# Shaping a nanobody against a mite glutathione transferase

A site built largely from loops poses a mixed chemical problem. Exposed backbone and charged side chains give up water reluctantly, while the nonpolar groups between them reward only a close fit. Here that surface belongs to the glutathione transferase of the mite *Blomia tropicalis*, and the binder is a nanobody. All structures and outcomes below are computed predictions, and none has been confirmed by experiment.

Target sequence: MAPLKIGYWDVRGFAEPIRMLLKHLNIEFEETRYGFGNDSEESLPNRDEWLAEKFTLGLEFPNLPYLFDGDFKMTESVAILKRLARANGMIATTEPALSYSEMIEAMIIDIRNRLINVVYAENSGTPEEFEQKLADLRERLETSLGQLEAFFQKHGSQWVAGDKLTYVDFLAYEYLDWYRVFVKSTPIFEKFAKVSDYMKRFEELPSLKEYIARDEHRSASCLSPFARIGHRWAKE

Starting nanobody: EVQLVESGGGLVQPGRSLTLSCAASGFTLWWAVSGWYRQAPGKQRELVAAIDGYSTKYADSVKGRFTISRDNAKNSIYLQMNSLRPEDTALYYCAAVRNSDGKQYWGQGTQVTVSS

This is the structural model for those sequences.
């Protein structure tokens, strides 16, 4: 049986929840990691490696990340994650856990999209205006974390869907961690004990603890070099 | 329409300084990844300096002599070239990557000639 194949940029990005889910499940997979050309000091960042293959891989909606599962091919990171979760018992199957999972998934995607829209904006104004947008993101995050804190306190659950780890927890961990890594939001998390415990609980998963703690992961870029923040130059 | 327009090239004696300018229109250089390339006769085009929202990078051959900078109000980048050498003689190109499409855009080039 051929192993699963994931294609994505050489960053954490939208593929990281998928990678962590597969590692947690101890499922072997191959990766194609597309560079931005900035491994070479000889060029500005570009998308040439991906564009060379984008329309020749047999993808119906060509994009990154993609999944090859034998002859089956698909894109859309959350759809890929949910396919893998359904196949491996990592999805809630009863109410209200199912509805809570879908609600929190939507909330986490909104939190991610707010950040993406700020850091990839083509026109962000002056440097001072950009810093104000980051401050606004931190304020919105604080509100969302307060709501998540109250949710955990009310339901007494270890994970979003209750006492069972599901795909939503991989999305939640990764996208909230982006705020800690490059939006300077760690002090906001410290205000919320249940949320802080949740983030630490994920990091302490035996299947992922070493992966998350190692230098390669801690130093990895979250986003592409086209984002205003969240990327580090290779060798720098 | 995206345009990058270089200026400031010329003939200069070794050891002297020159400043190149690149003005962008049709998109904002603000926090864009941009920089300067050069192409000497018979050589491949090479990246000389790059700038993004956080950092700068330089080719080893120009470190300590060249400085890239950006003026967001003028939507422009600059290359300050000090202690010029005959080996710096080349056609200098401005380049930038537009965030929305990831495509690299080029200016027409400005000639720098360093000779006695």
């Amino acid at each position: 049986m051929a192993p699963l194949k994931i294609g994505y940029w050489d960053v954490r990005g939208f593929a990281e929840p998928i990678r962590m889910l597969l590692k947690h499940l101890n499922i072997e997979f191959e990766e194609t990691r597309y560079g931005f050309g900035n491994d070479s000091e000889e060029s500005l960042p570009n998308r040439d490696e991906w564009l060379a293959e984008k329309f020749t891989l047999g993808l119906e909606f060509p994009n990154l990340p993609y999944l090859f599962d034998g002859d089956f091919k698909m894109t859309e990171s959350v759809a890929i994650l949910k396919r893998l979760a359904r196949a491996n018992g990592m999805i809630a199957t009863t109410e209200p856990a199912l509805s809570y999972s879908e609600m929190i998934e939507a909330m986490i995607i909104d939190i991610r999209n707010r950040l993406i829209n700020v850091v990839y904006a083509e026109n962000s104004g002056t440097p001072e205006e950009f810093e104000q947008k980051l401050a606004d993101l931190r304020e919105r995050l604080e509100t969302s974390l307060g709501q998540l804190e109250a949710f955990f306190q009310k339901h007494g659950s270890q994970w979003v869907a209750g006492d069972k780890l599901t795909y939503v927890d991989f999305l939640a961990y990764e996208y909230l961690d982006w705020y800690r890594v490059f939006v300077k939001s760690t002090p906001i998390f410290e205000k919320f004990a249940k949320v802080s415990d949740y983030m630490k609980r994920f990091e302490e998963l035996p299947s992922l603890k070493e992966y998350i703690a190692r230098d390669e992961h801690r130093s990895a870029s979250c986003l592409s070099p086209f984002a205003r923040i969240g990327h580090r130059w290779a060798k720098e | 329409e995206v345009q990058l327009v270089e200026s400031g090239g010329g003939l200069v004696q070794p050891g002297r300084s020159l400043t190149l300018s690149c003005a962008a229109s049709g998109f904002t250089l603000w926090w864009a990844v941009s920089g300067w390339y050069r192409q000497a006769p018979g050589k491949q085009r090479e990246l000389v300096a790059a700038i993004d929202g956080y950092s700068t990078k330089y080719a080893d051959s120009v470190k300590g002599r060249f400085t890239i900078s950006r003026d967001n109000a003028k939507n422009s980048i600059y290359l300050q070239m000090n202690s010029l050498r005959p080996e710096d003689t080349a056609l200098y190109y401005c380049a930038a990557v537009r965030n929305s499409d990831g495509k690299q855009y080029w200016g027409q080039g400005t000639q720098v000639t360093v000779s006695s």

Numbering runs sequentially along each chain and follows no antibody scheme. Target residues are always labelled as such, and all others belong to the nanobody. Each mutant is made from, and compared with, the best design so far, called the reference.

## The CDR3 and CDR2 loops

The first mutation is G102→F, in CDR3. The starting nanobody cannot be placed reliably on the target, so the glycine has no assignable partners. The mutation greatly strengthens predicted binding, and this mutant becomes the reference. F102 lies against target R47 and F226. A flat ring suits both a guanidinium group and another aromatic, so it probably supplies an anchor that glycine cannot.

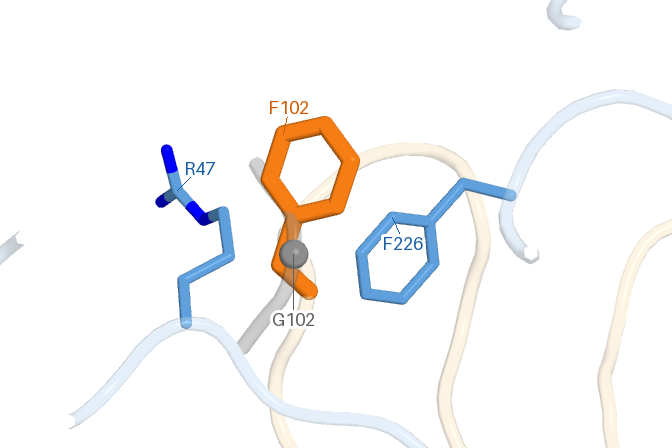
G102→F beside target R47 and F226, with the old side chain in gray, the new one in orange and target residues in blue. Dashes in these pictures mark polar contacts in a single prediction; the text counts only contacts that most of the models share.

In D52→N + N99→I, the original aspartate touches and hydrogen-bonds to target W233, and the original asparagine bonds to the backbone of target F226. With both mutations in place, the target is predicted to be engaged better than by the reference, and both are carried forward. N52 stays against target W233 and hydrogen-bonds to target R228 and the backbone of target P225. I99 rests on target F226 and R228. Nearby, S55 reaches target W233, while Y54 leaves target I229. The amide's ability to donate a hydrogen bond may help, as may the added nonpolar surface, but their shares cannot be separated.

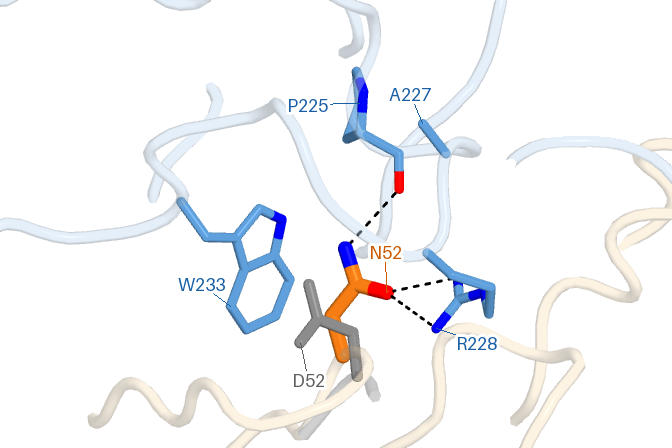
D52→N with target P225, A227, R228 and W233.

## CDR1 and the contacts around target W233

T28→L + W30→P + A32→L alters CDR1. T28 has no steady partner and A32 only grazes target R228, whereas W30 packs against target P127, F130 and R228 and bonds to that arginine through its backbone. This binder is predicted to underperform the reference by a wide margin. Neither P30 nor L32 holds a contact, L28 merely brushes target N123 to G125, and N52 loses its bond to target R228. Removal of the tryptophan is a plausible cause, though it is not tested alone.

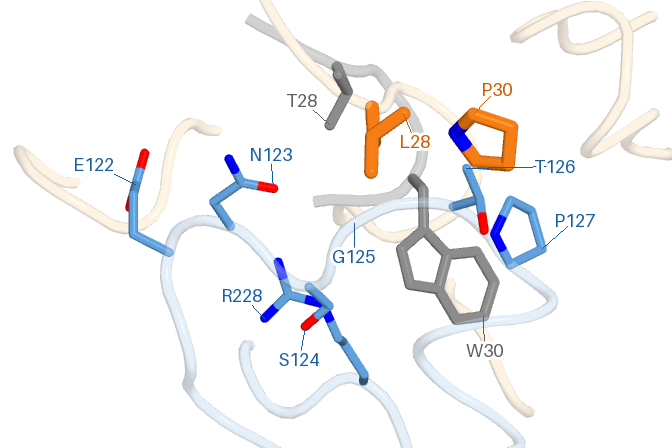
W30→P and T28→L with target E122 through P127 and R228.

T28→A + A32→Y + K57→T changes the same two peripheral CDR1 positions, along with a lysine that lies on target W233 and bonds to the backbone of target S40. The combination sharply weakens modelled binding. T57 still meets target W233 but lacks the hydrogen bond, A28 touches nothing steadily, and Y32 hardly reaches target R228. Threonine may be too short, or tyrosine too bulky for its loop.

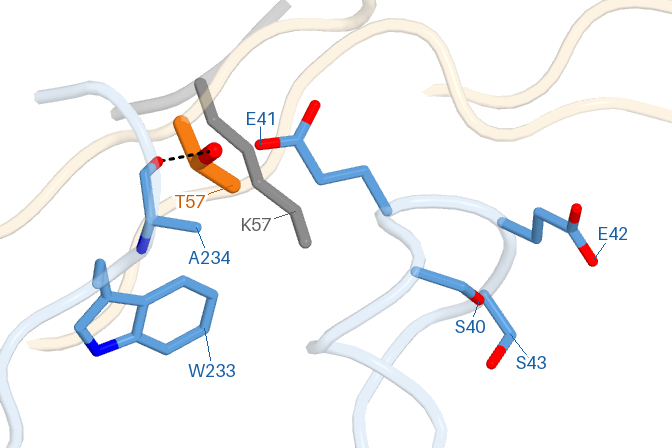
K57→T with target S40 through S43, W233 and A234.

V33→L adds one carbon to a side chain seated on target P45 and W233. With leucine in place, predicted engagement is far poorer than with the reference. L33 keeps both partners and adds target F226. However, W30 loses its hold on target F130 and R228 and bonds instead to the backbone of target G125. The longer side chain seems to gain its contact by displacing a more valuable one.

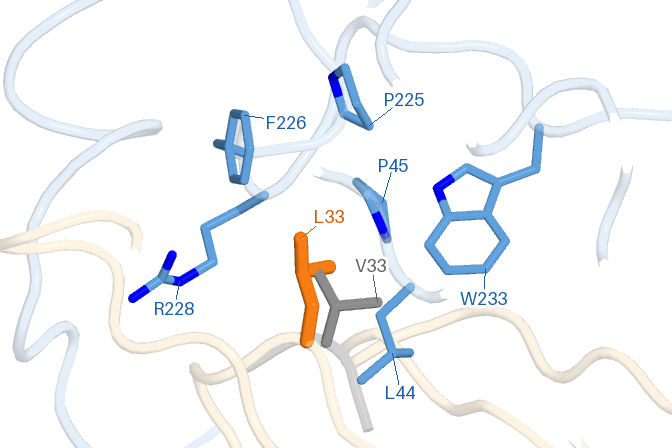
V33→L with target L44, P45, P225, F226, R228 and W233.

K57→R keeps the positive charge of the lysine that spans target S40 and W233. The binder is expected to roughly match the reference, which is therefore retained. Arginine preserves both interactions and adds some packing on target S40, suggesting that either long, basic side chain can serve.

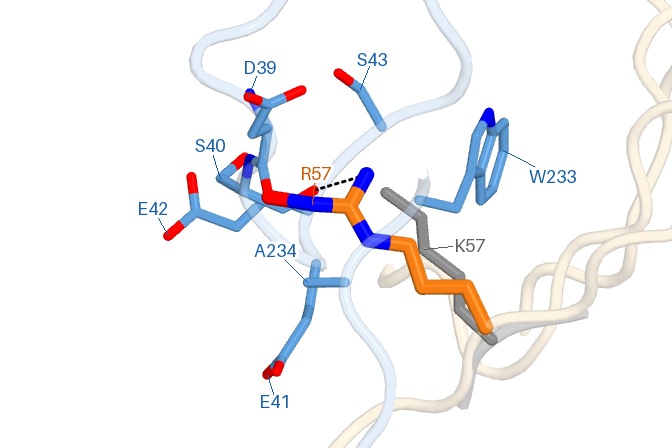
K57→R with target D39 through S43, W233 and A234.

## Positions near target R228 and L44

G53→A adds a methyl group where CDR2 just skims target R228. The mutation weakens predicted binding. Alanine makes no firmer contact, the backbone bond to target R228 passes from W30 to W31, and N52 loses its bond to target P225. Glycine may permit a loop shape that keeps these neighbours aligned.

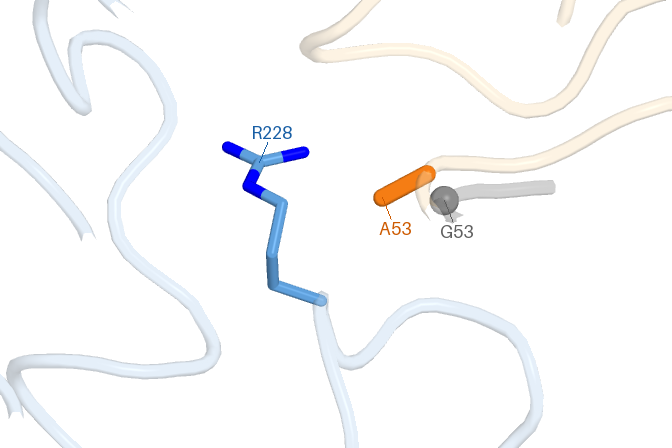
G53→A beside target R228.

A96→M enlarges a residue at the base of CDR3 that scarcely meets target L44. With methionine in place, the modelled target is engaged less well than by the reference. The contact with target L44 remains marginal. Although Y54 gains target I229 and R98 gains target E122, W30 parts from target F130 and R228, so the cost appears to be indirect.

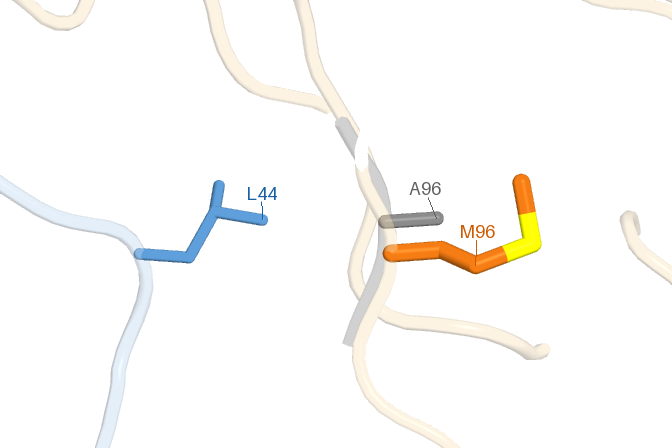
A96→M beside target L44.

G53→D puts a negative charge in place of the glycine bordering target R228. In the prediction, this binder falls far short of the reference. D53 does form a salt bridge with target R228, but W30 loses its backbone bond to that arginine and its packing on target F130, and W31 leaves target A121. Together with the alanine result, this suggests that a side chain here disturbs the surrounding network even when its charge is complementary.

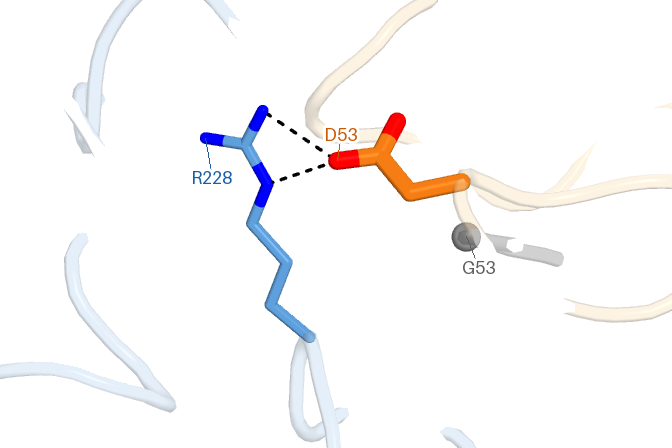
G53→D beside target R228.

G35→M replaces another glycine, this one in faint contact with target L44. Computed binding weakens greatly. M35 packs on target L44 and P45, but the framework contacts rearrange: L47 comes off target S43 and L44, and Y37 moves its hydrogen bond from the backbone of target L44 to that of target S43. Methionine probably occupies room that the target loop needs.

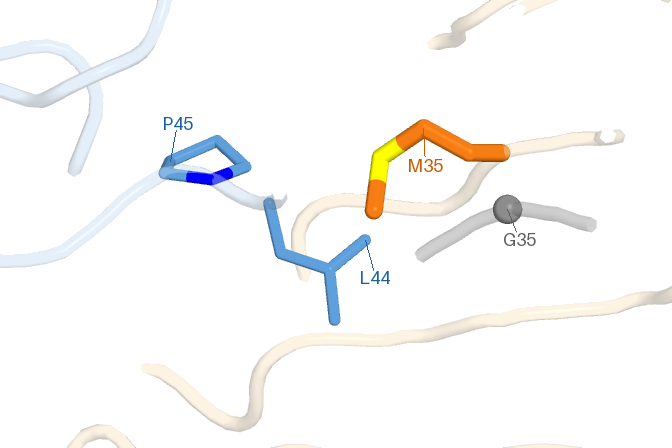
G35→M with target L44 and P45.

## The edges of the interface and position 102

In I51→P + R98→Y, the isoleucine has no lasting target contact and the arginine only brushes target E122. With this pair in place, predicted engagement is much worse than with the reference. P51 also lacks a partner, and Y98 grazes target N123. These contacts do not explain the loss, although proline could distort the strand leading into CDR2.

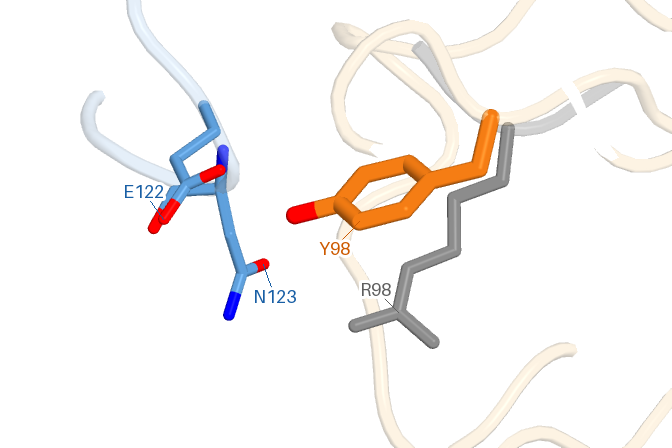
R98→Y with target E122 and N123.

T28→N + K57→R + F102→Y changes the unengaged threonine, the lysine at target S40 and W233, and the ring on target R47 and F226. The binder is predicted to outperform the reference and takes its place. N28 hydrogen-bonds to the backbone of target G125, R57 lies along target E41 and W233, and Y102 keeps both partners of the old ring. Y54 also returns to target I229. Since K57→R alone changes little, the new hydrogen bond or the tyrosine may account for the gain, but neither is isolated.

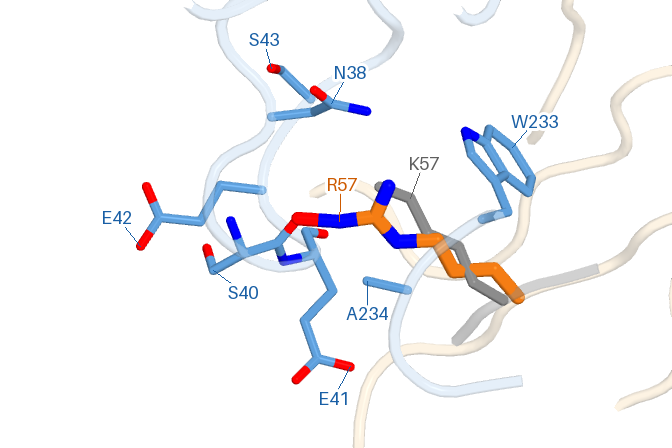
K57→R with target N38, S40 through S43, W233 and A234.

Y54→D + Y102→K + Q104→L alters three contacting residues. Y54 bonds to target E131 and rests on target I229, Y102 covers target R47 and F226, and Q104 lies against target L44. Together the mutations weaken predicted binding. D54 loses both partners and L104 hardly touches its own, although K102 still reaches both of the ring's partners. A short, acidic residue is probably ill suited near target E131, but any of the three may contribute.

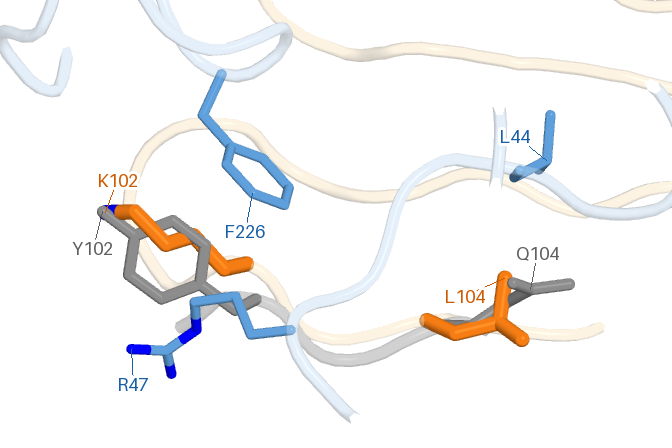
Y102→K and Q104→L with target L44, R47 and F226.

R57→K + S100→L + Y102→G replaces the arginine on target E41 and W233, a serine just within reach of target E122, and the ring on target R47 and F226. With these in place, the target is expected to be engaged less well than by the reference. K57 bonds to the backbone of target N38 and S40, and L100 packs on target E122, but G102 holds nothing. Loss of the ring likely outweighs these gains, consistent with the effect of G102→F.

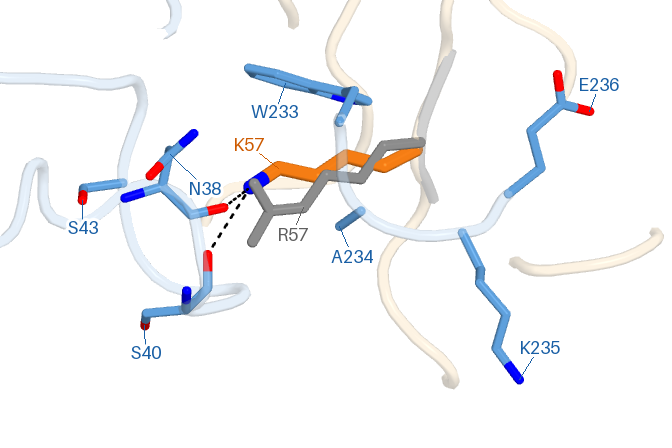
R57→K with target N38, S40, S43 and W233 through E236.

In S34→R + Y58→F + A59→D, the serine lightly touches target L44 and the other two residues have no regular partners. The modelled binder greatly underperforms the reference. None of the new side chains adds a firm contact, and both W30 and N52 lose their hydrogen bonds to target R228. A bulky arginine at position 34 might shift the loops, though the other mutations cannot be excluded.

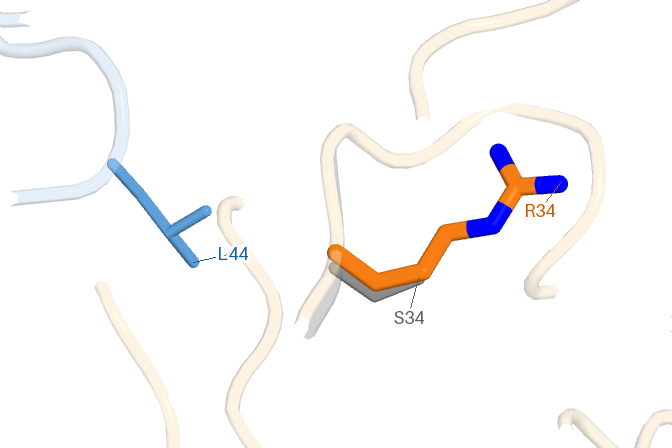
S34→R beside target L44.

## The interface as a whole

The best design is the T28→N + K57→R + F102→Y mutant, which differs from the start by T28→N + D52→N + K57→R + N99→I + G102→Y. Its predicted binding is far better than that of the starting nanobody, and its interface is modelled with confidence.

Final nanobody: EVQLVESGGGLVQPGRSLTLSCAASGFNLWWAVSGWYRQAPGKQRELVAAINGYSTRYADSVKGRFTISRDNAKNSIYLQMNSLRPEDTALYYCAAVRISDYKQYWGQGTQVTVSS

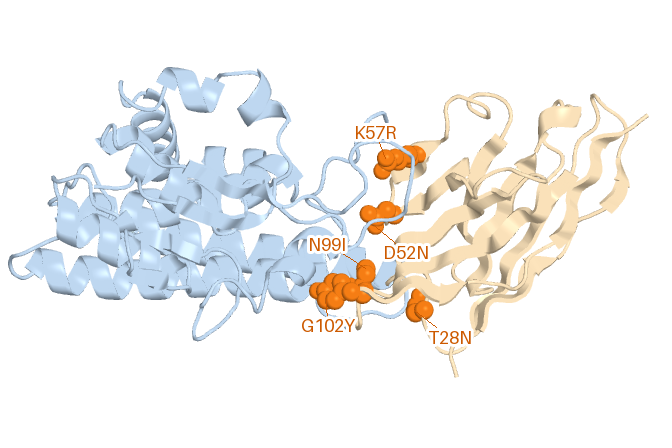
The final complex, with the target in pale blue, the binder in pale orange and the side chains that differ from the start as orange spheres.

The predictions favor a binder that surrounds the target loop bearing F226, R228 and W233. They call for an aromatic ring at 102 against target R47 and F226, and for a hydrogen-bonding amide at 52 together with a nonpolar residue at 99. They also favor keeping W30 on target P127, F130 and R228, with W31 alongside on target V119 to E122. Target W233 is best met by a compact valine at 33 and a long basic residue at 57. Y37, L47, V97 and Q104 enclose target L44, while N28 and Y54 add hydrogen bonds at the edge.

The predictions disfavor added bulk at 33, 35, 53 and 96, as well as both combinations that introduce proline. Every mutant that loses the backbone bond from W30 to target R228 is predicted to bind worse, even one that gains a salt bridge. A new contact on this surface must therefore be weighed against those it displaces.